What a Cyanovirin-N Domain Protein Asks of a Small Helical Binder

The target, a Cyanovirin-N domain-containing protein from Ophiostomataceae: MKPCFANQAVALMSAASLASLAVATPVASRQATPARHGGFIAQCDFYQVTSHGEAYGHLQATCNTDPGNPATEVASTLDLSLCLGNYNNNLAWGYMGGAFASCQGCTSRMFNTRYLDCDCGSVDLNDGIYMTESGAVACYDNVGSSYSVPYRD
The starting binder, a 63-residue miniprotein: NKLREEAKELAKELIELYKDHPMKEIFKNLLIMLEEEEDIEDEDLKKAIAWLKKRRENWKRAQ

Where do these two chains meet? On the target, the site combines strand residues, among them Asp45, Phe46, Gln48, Thr50, Gln60, Glu73, Ala75 and Tyr147, with loop residues such as Ser51, His52, Arg109, Met110, Phe111, Pro150 and Arg152. It is a mixed surface: greasy patches, polar groups and a few charges. On the binder, helix 2 supplies Met23, Ile26, Asn29 and Leu30, helix 3 supplies Asp44, Trp51, Lys54 and Arg55, and the loops before and after helix 2 add His21 and Glu37. Every structure and outcome here is computed; nothing was measured in a laboratory. Each trial alters the incumbent, the best design so far, and a swap is kept only if the calculation prefers it.

Begin at the first turn of helix 2, where the binder's Pro22 lies against the target's Tyr147, and at Asn58 in helix 3, which only grazes Glu73 and Pro150. What do Pro22 to Val and Asn58 to Ser do together? Predicted binding is reduced, and the incumbent stays. Val22 still touches Tyr147, and Ser58 finds Tyr151. Elsewhere, though, the binder's Asn29 loses its hydrogen bond to Gln60, which may be part of the cost. The trial cannot say which swap is responsible.

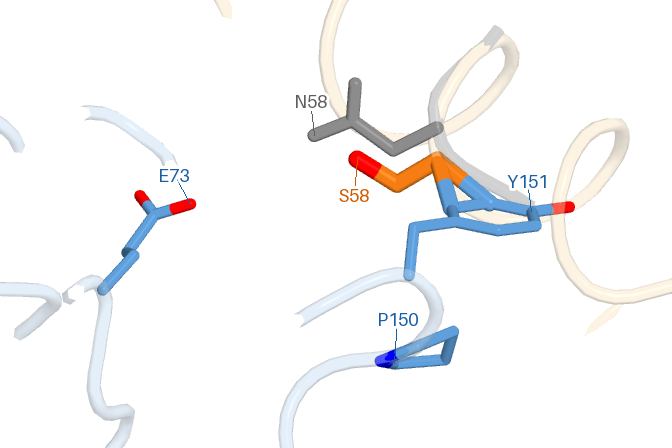
Asn58 to Ser, with the old side chain gray, the new one orange, and the target's Glu73, Pro150 and Tyr151 blue. Only one of the repeated predictions is pictured each time, with dashes for its possible hydrogen bonds; only those that persist from model to model count as bonds in the text.

Now take position 58 alone: what does Asn58 to Lys do, with acidic Glu73 nearby? Predicted affinity is essentially unchanged, so the swap is not kept. Lys58 does form a salt bridge with Glu73, as opposite charges can. But Lys54 loses its own bridge to the target's Asp45, and Trp59 leaves Pro150, so the gain is probably offset.

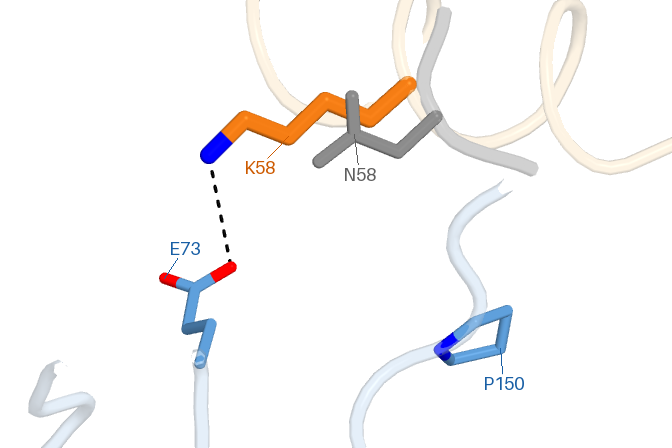
Asn58 to Lys, shown with the target's Glu73 and Pro150.

Next, the middle of helix 2. Met23 touches the target's Ala75, Tyr147 and Val149, while Leu30 rests against Phe46. What follows from Met23 to Ala with Leu30 to Phe? The pair is strongly disfavored by the calculation, and the incumbent stands. Ala23 keeps only Tyr147; Phe30 holds Phe46 and adds Phe111. The short Ala side chain probably leaves greasy surface uncovered, but the two effects are not separated here.

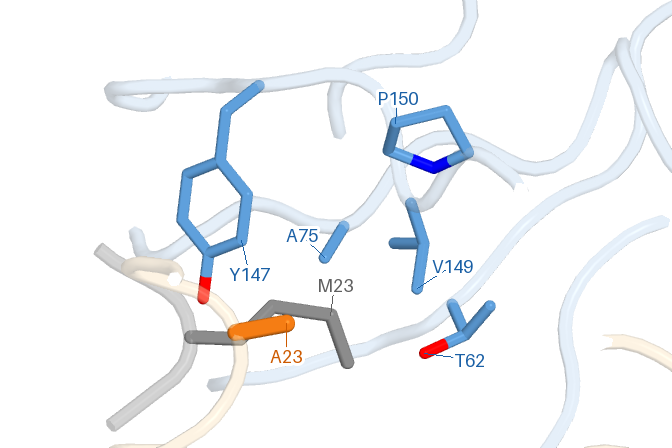
Met23 to Ala, shown with the target's Thr62, Ala75, Tyr147, Val149 and Pro150.

Can two contact residues be trimmed at once? Met33 in helix 2 touches Gln48 and Met110, and Ala48 in helix 3 touches Phe111. The trial makes Met33 to Val and Ala48 to Ser. Predicted binding is about the same, and neither swap is carried forward. Val33 gives up Gln48 but keeps Met110, and Ser48 keeps Phe111. Both replacements are still small enough to fit and, it seems, retain enough contact.

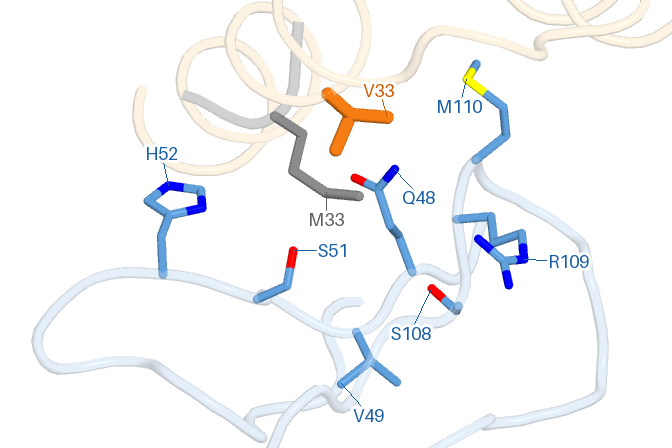
Met33 to Val, shown with the target's Gln48, Val49, Ser51, His52, Ser108, Arg109 and Met110.

What about exchanging one positive charge for another near the end of helix 3, Arg61 to Lys? The calculation sees no real difference, and Arg61 remains. The original only brushes the target's Arg152, whereas Lys61 rests against it. Since both side chains are positively charged, the closer approach would not be expected to help much.

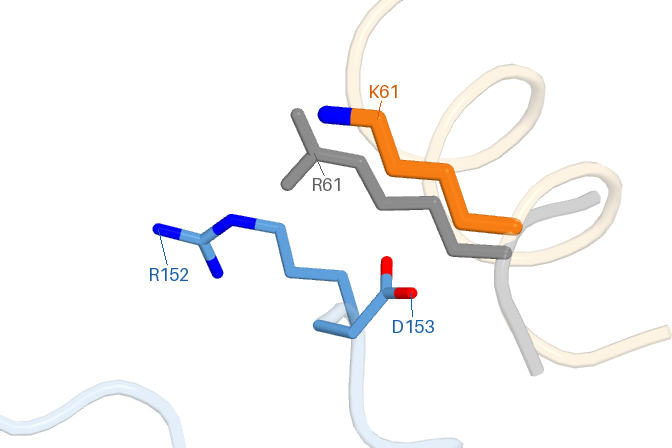
Arg61 to Lys, shown with the target's Arg152 and Asp153.

Tyr18, in helix 1, lies against the target's Pro150. What happens when it becomes Lys, while Leu30 becomes Ile? Predicted affinity falls, and the incumbent holds. Lys18 has no lasting contact with the target, while Ile30 keeps Phe46 and gains Met110. His21 also loses its hydrogen bond to the backbone of Ser148. A charged chain is probably a poor partner for proline, though the pairing leaves the blame unassigned.

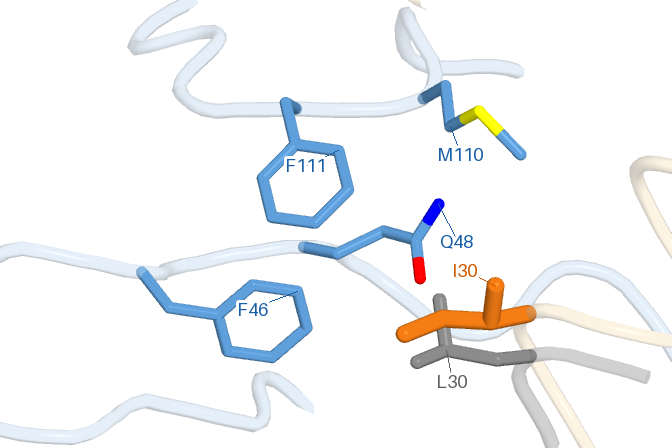
Leu30 to Ile, shown with the target's Phe46, Gln48, Met110 and Phe111.

Return to positions 23 and 30, now with Met23 to Ala and Leu30 to Glu. Does a charged residue do well at 30? This pair is predicted to diminish binding, and it is dropped. Glu30 hydrogen-bonds to Gln48 and touches Phe111, but loses Phe46; Ala23 again reaches only Tyr147. A negative charge is likely a weak substitute for a greasy side chain beside Phe46, although Ala23 may account for some or all of the loss.

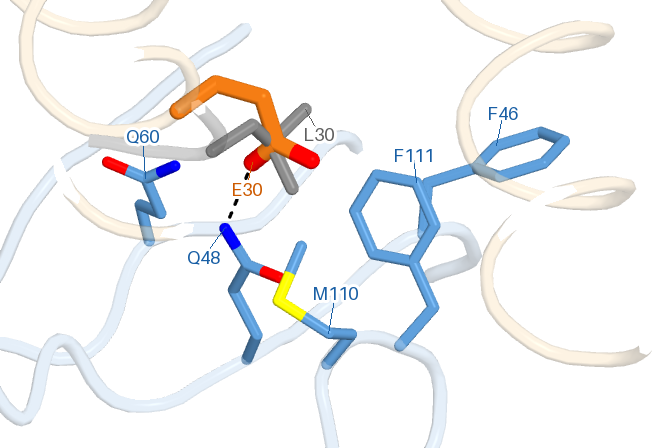
Leu30 to Glu, shown with the target's Phe46, Gln48, Gln60, Met110 and Phe111.

Suppose two residues near Pro150 both become phenylalanine: Tyr18 to Phe in helix 1, and His21 to Phe in the loop before helix 2. Is more aromatic surface better here? Predicted binding is reduced, and the incumbent is retained. Phe18 merely skims Pro150. Phe21 still touches that proline, but its side chain cannot hydrogen-bond to the backbone of Ser148 as His21 does. That lost polar contact may matter, though the two swaps are not tested apart.

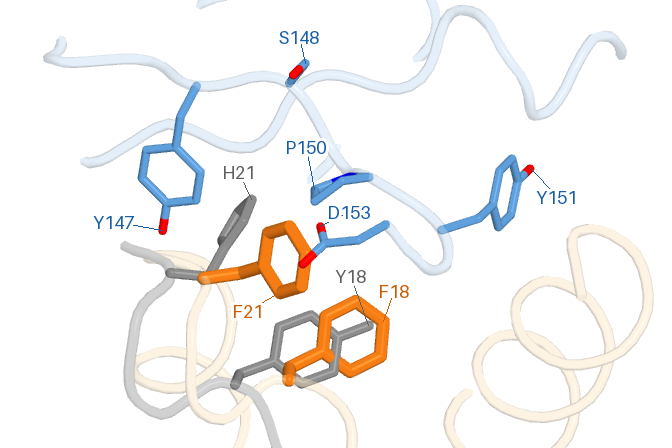
Tyr18 to Phe and His21 to Phe, shown with the target's Tyr147, Ser148, Pro150, Tyr151 and Asp153.

Glu36 sits in the acidic loop after helix 2, against the target's His52. What does Glu36 to Ser change? Predicted affinity increases, and Ser36 joins the incumbent. The smaller side chain still touches His52 and now hydrogen-bonds to it, a likely source of the gain. Around it, Glu37 loses its hydrogen bond to Ser51 while Glu38 acquires one.

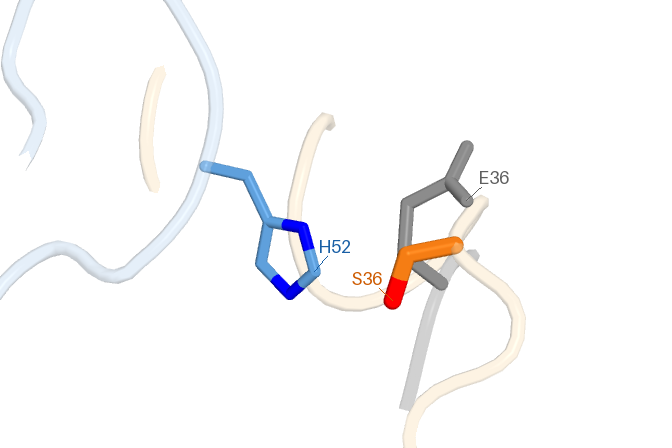
Glu36 to Ser, shown with the target's His52.

Met23 now touches Tyr147 and Val149. With nothing else altered, how does Met23 to Leu fare? It is disfavored by the calculation, so Met23 stays. Leu23 keeps both contacts, so the local picture does not explain the result. Farther off, Met33 and Ser36 both lose His52, which may reflect a small shift in how the binder sits.

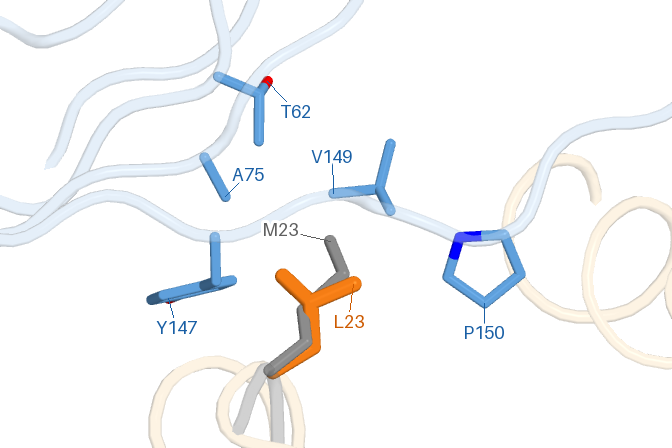
Met23 to Leu, shown with the target's Thr62, Ala75, Tyr147, Val149 and Pro150.

Asn29, in helix 2, touches Thr50 and Gln60 and hydrogen-bonds to Gln60. Would the larger, ring-bearing His serve in its place? With Asn29 to His, predicted binding declines, and Asn29 is kept. His29 trades Gln60 for Gln48, His52 and the backbone of Ser51, a longer list of contacts. Yet Arg61 is now close to the target's Arg152, and that like-charge approach may count against the swap.

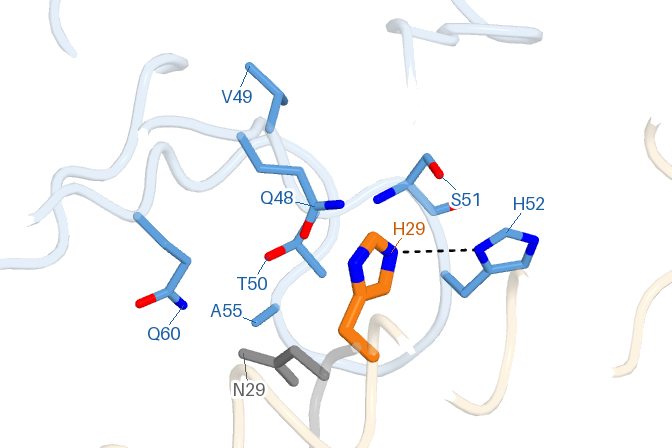
Asn29 to His, shown with the target's Gln48, Val49, Thr50, Ser51, His52, Ala55 and Gln60.

In the incumbent, Glu43 in helix 3 forms a salt bridge with the target's Arg109. What if Glu43 goes to Met? Predicted affinity decreases, and the swap is set aside. Met43 has no steady contact with the target. The simplest inference is electrostatic: an uncharged side chain cannot pair with Arg109.

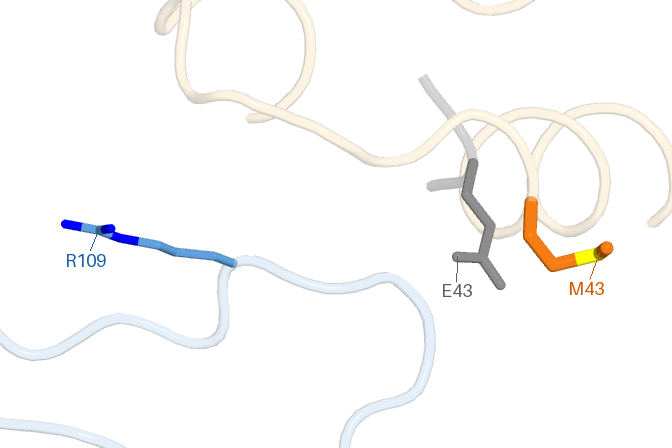
Glu43 to Met, shown with the target's Arg109.

Leu45, also in helix 3, just grazes Met110. Does Leu45 to Met, one greasy residue for another, make a difference? It does: the calculation predicts weaker binding, and Leu45 remains. Met45 loses even that light touch, but so slight a contact hardly accounts for the result. Met23 also leaves Tyr147 and Leu30 leaves Met110, without a clear reason.

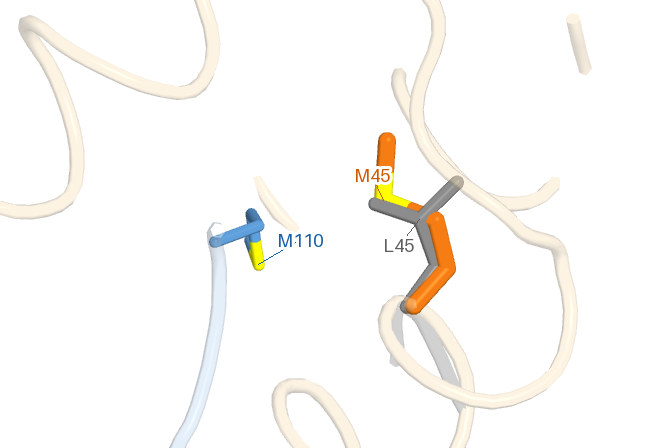
Leu45 to Met, with the old binder laid onto the new pose, beside the target's Met110.

Back to position 23, with an aromatic: what does Met23 to Tyr do? Predicted binding is greatly reduced, and Met23 survives again. On paper Tyr23 looks rich, touching Thr62, Ala75, Tyr147 and Val149 and hydrogen-bonding to Glu73. Meanwhile Met33 and Ser36 lose His52, and Glu38 loses Ser51. Perhaps the bulky ring fits only at the expense of the rest; a longer contact list is not the same as a better predicted interface.

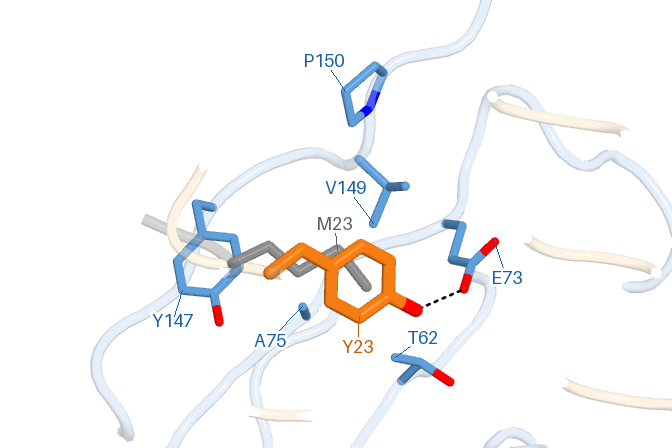
Met23 to Tyr, shown with the target's Thr62, Glu73, Ala75, Tyr147, Val149 and Pro150.

What if Pro22 becomes Arg while Leu34, which lies against Met110 from helix 2, becomes Ser? This pair is heavily disfavored, and the incumbent is untouched. Arg22 gathers contacts with Thr77, Ser145, Ser146 and Tyr147, but Ser34 barely reaches Met110, and His21 loses both Ser148 and Pro150. Small, polar Ser is probably a poor match for Met110, yet Arg22 cannot be cleared.

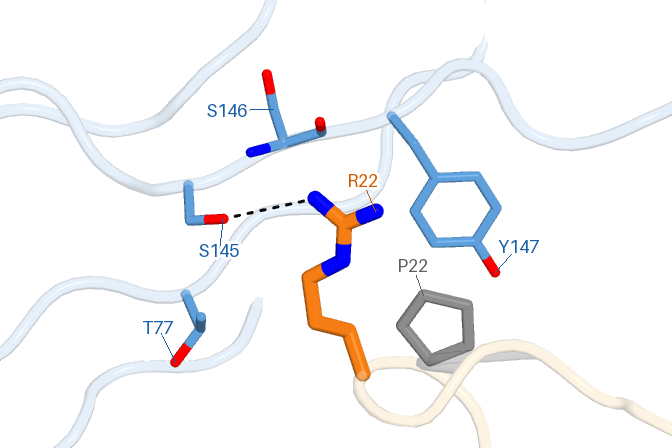
Pro22 to Arg, with the old binder laid onto the new pose, beside the target's Thr77, Ser145, Ser146 and Tyr147.

Finally, Pro22 to Lys comes with Ile40 to Phe, the latter in the loop before helix 3, where Ile40 touches Met110. How does this pair do? It is predicted to boost binding by a large margin, and both swaps enter the incumbent. Lys22 keeps Tyr147; Phe40 keeps Met110 and adds Arg109. The larger aromatic side chain plausibly covers more of the target, but Lys22 may contribute too.

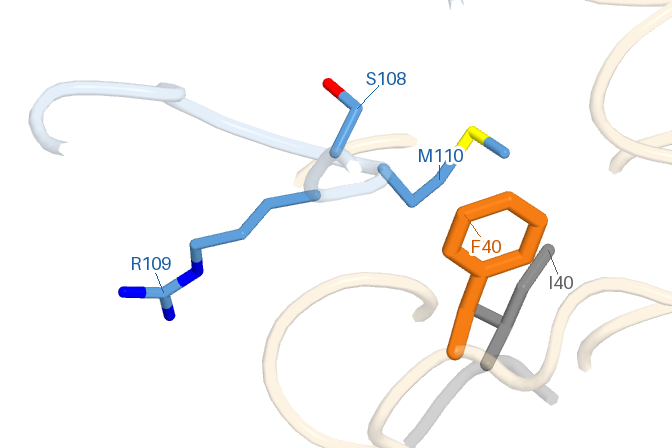
Ile40 to Phe, shown with the target's Ser108, Arg109 and Met110.

That last design is the best of all, predicted to bind far better than the start, from which it differs by Pro22 to Lys, Glu36 to Ser and Ile40 to Phe.

The final binder: NKLREEAKELAKELIELYKDHKMKEIFKNLLIMLESEEDFEDEDLKKAIAWLKKRRENWKRAQ

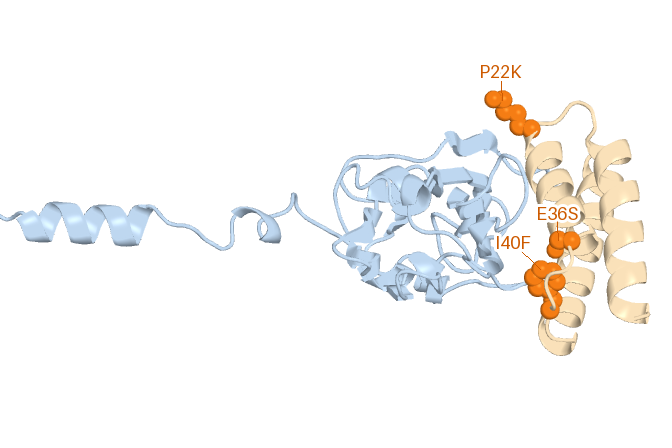
The whole final complex, target pale blue and binder pale orange, with the side chains that differ from the start as orange spheres.

So what does this target want from a binder? Along helix 2, the predictions favor Met at 23, facing Tyr147 and Val149: Leu and Tyr each lose alone, and Ala appears only in losing pairs. They favor Asn over His at 29, near Thr50 and Gln60. Leu at 30, against Phe46, looks sensible, but Phe, Ile and Glu were tried only alongside other swaps. Near Pro150, Tyr18 and His21 are the safer choices, again on paired evidence.

Around His52, a small polar Ser at 36 is favored over Glu. Near Arg109 and Met110, the predictions favor acidic Glu43, Leu45 and, with Lys22 alongside, a broad aromatic at 40. Position 22 depends on its company: Lys is in the winning pair, Val and Arg in losing ones. Positions 58 and 61 accept Lys without predicted gain, and Val33 with Ser48 is also neutral. Trp51 against Phe46 and Phe111, and the salt bridge from Arg55 to Glu73, persist in the final model but were never tested by a swap.

What should be avoided? Chiefly, losing the charge that faces Arg109, putting bulk at 23, and judging a swap by its new contacts alone.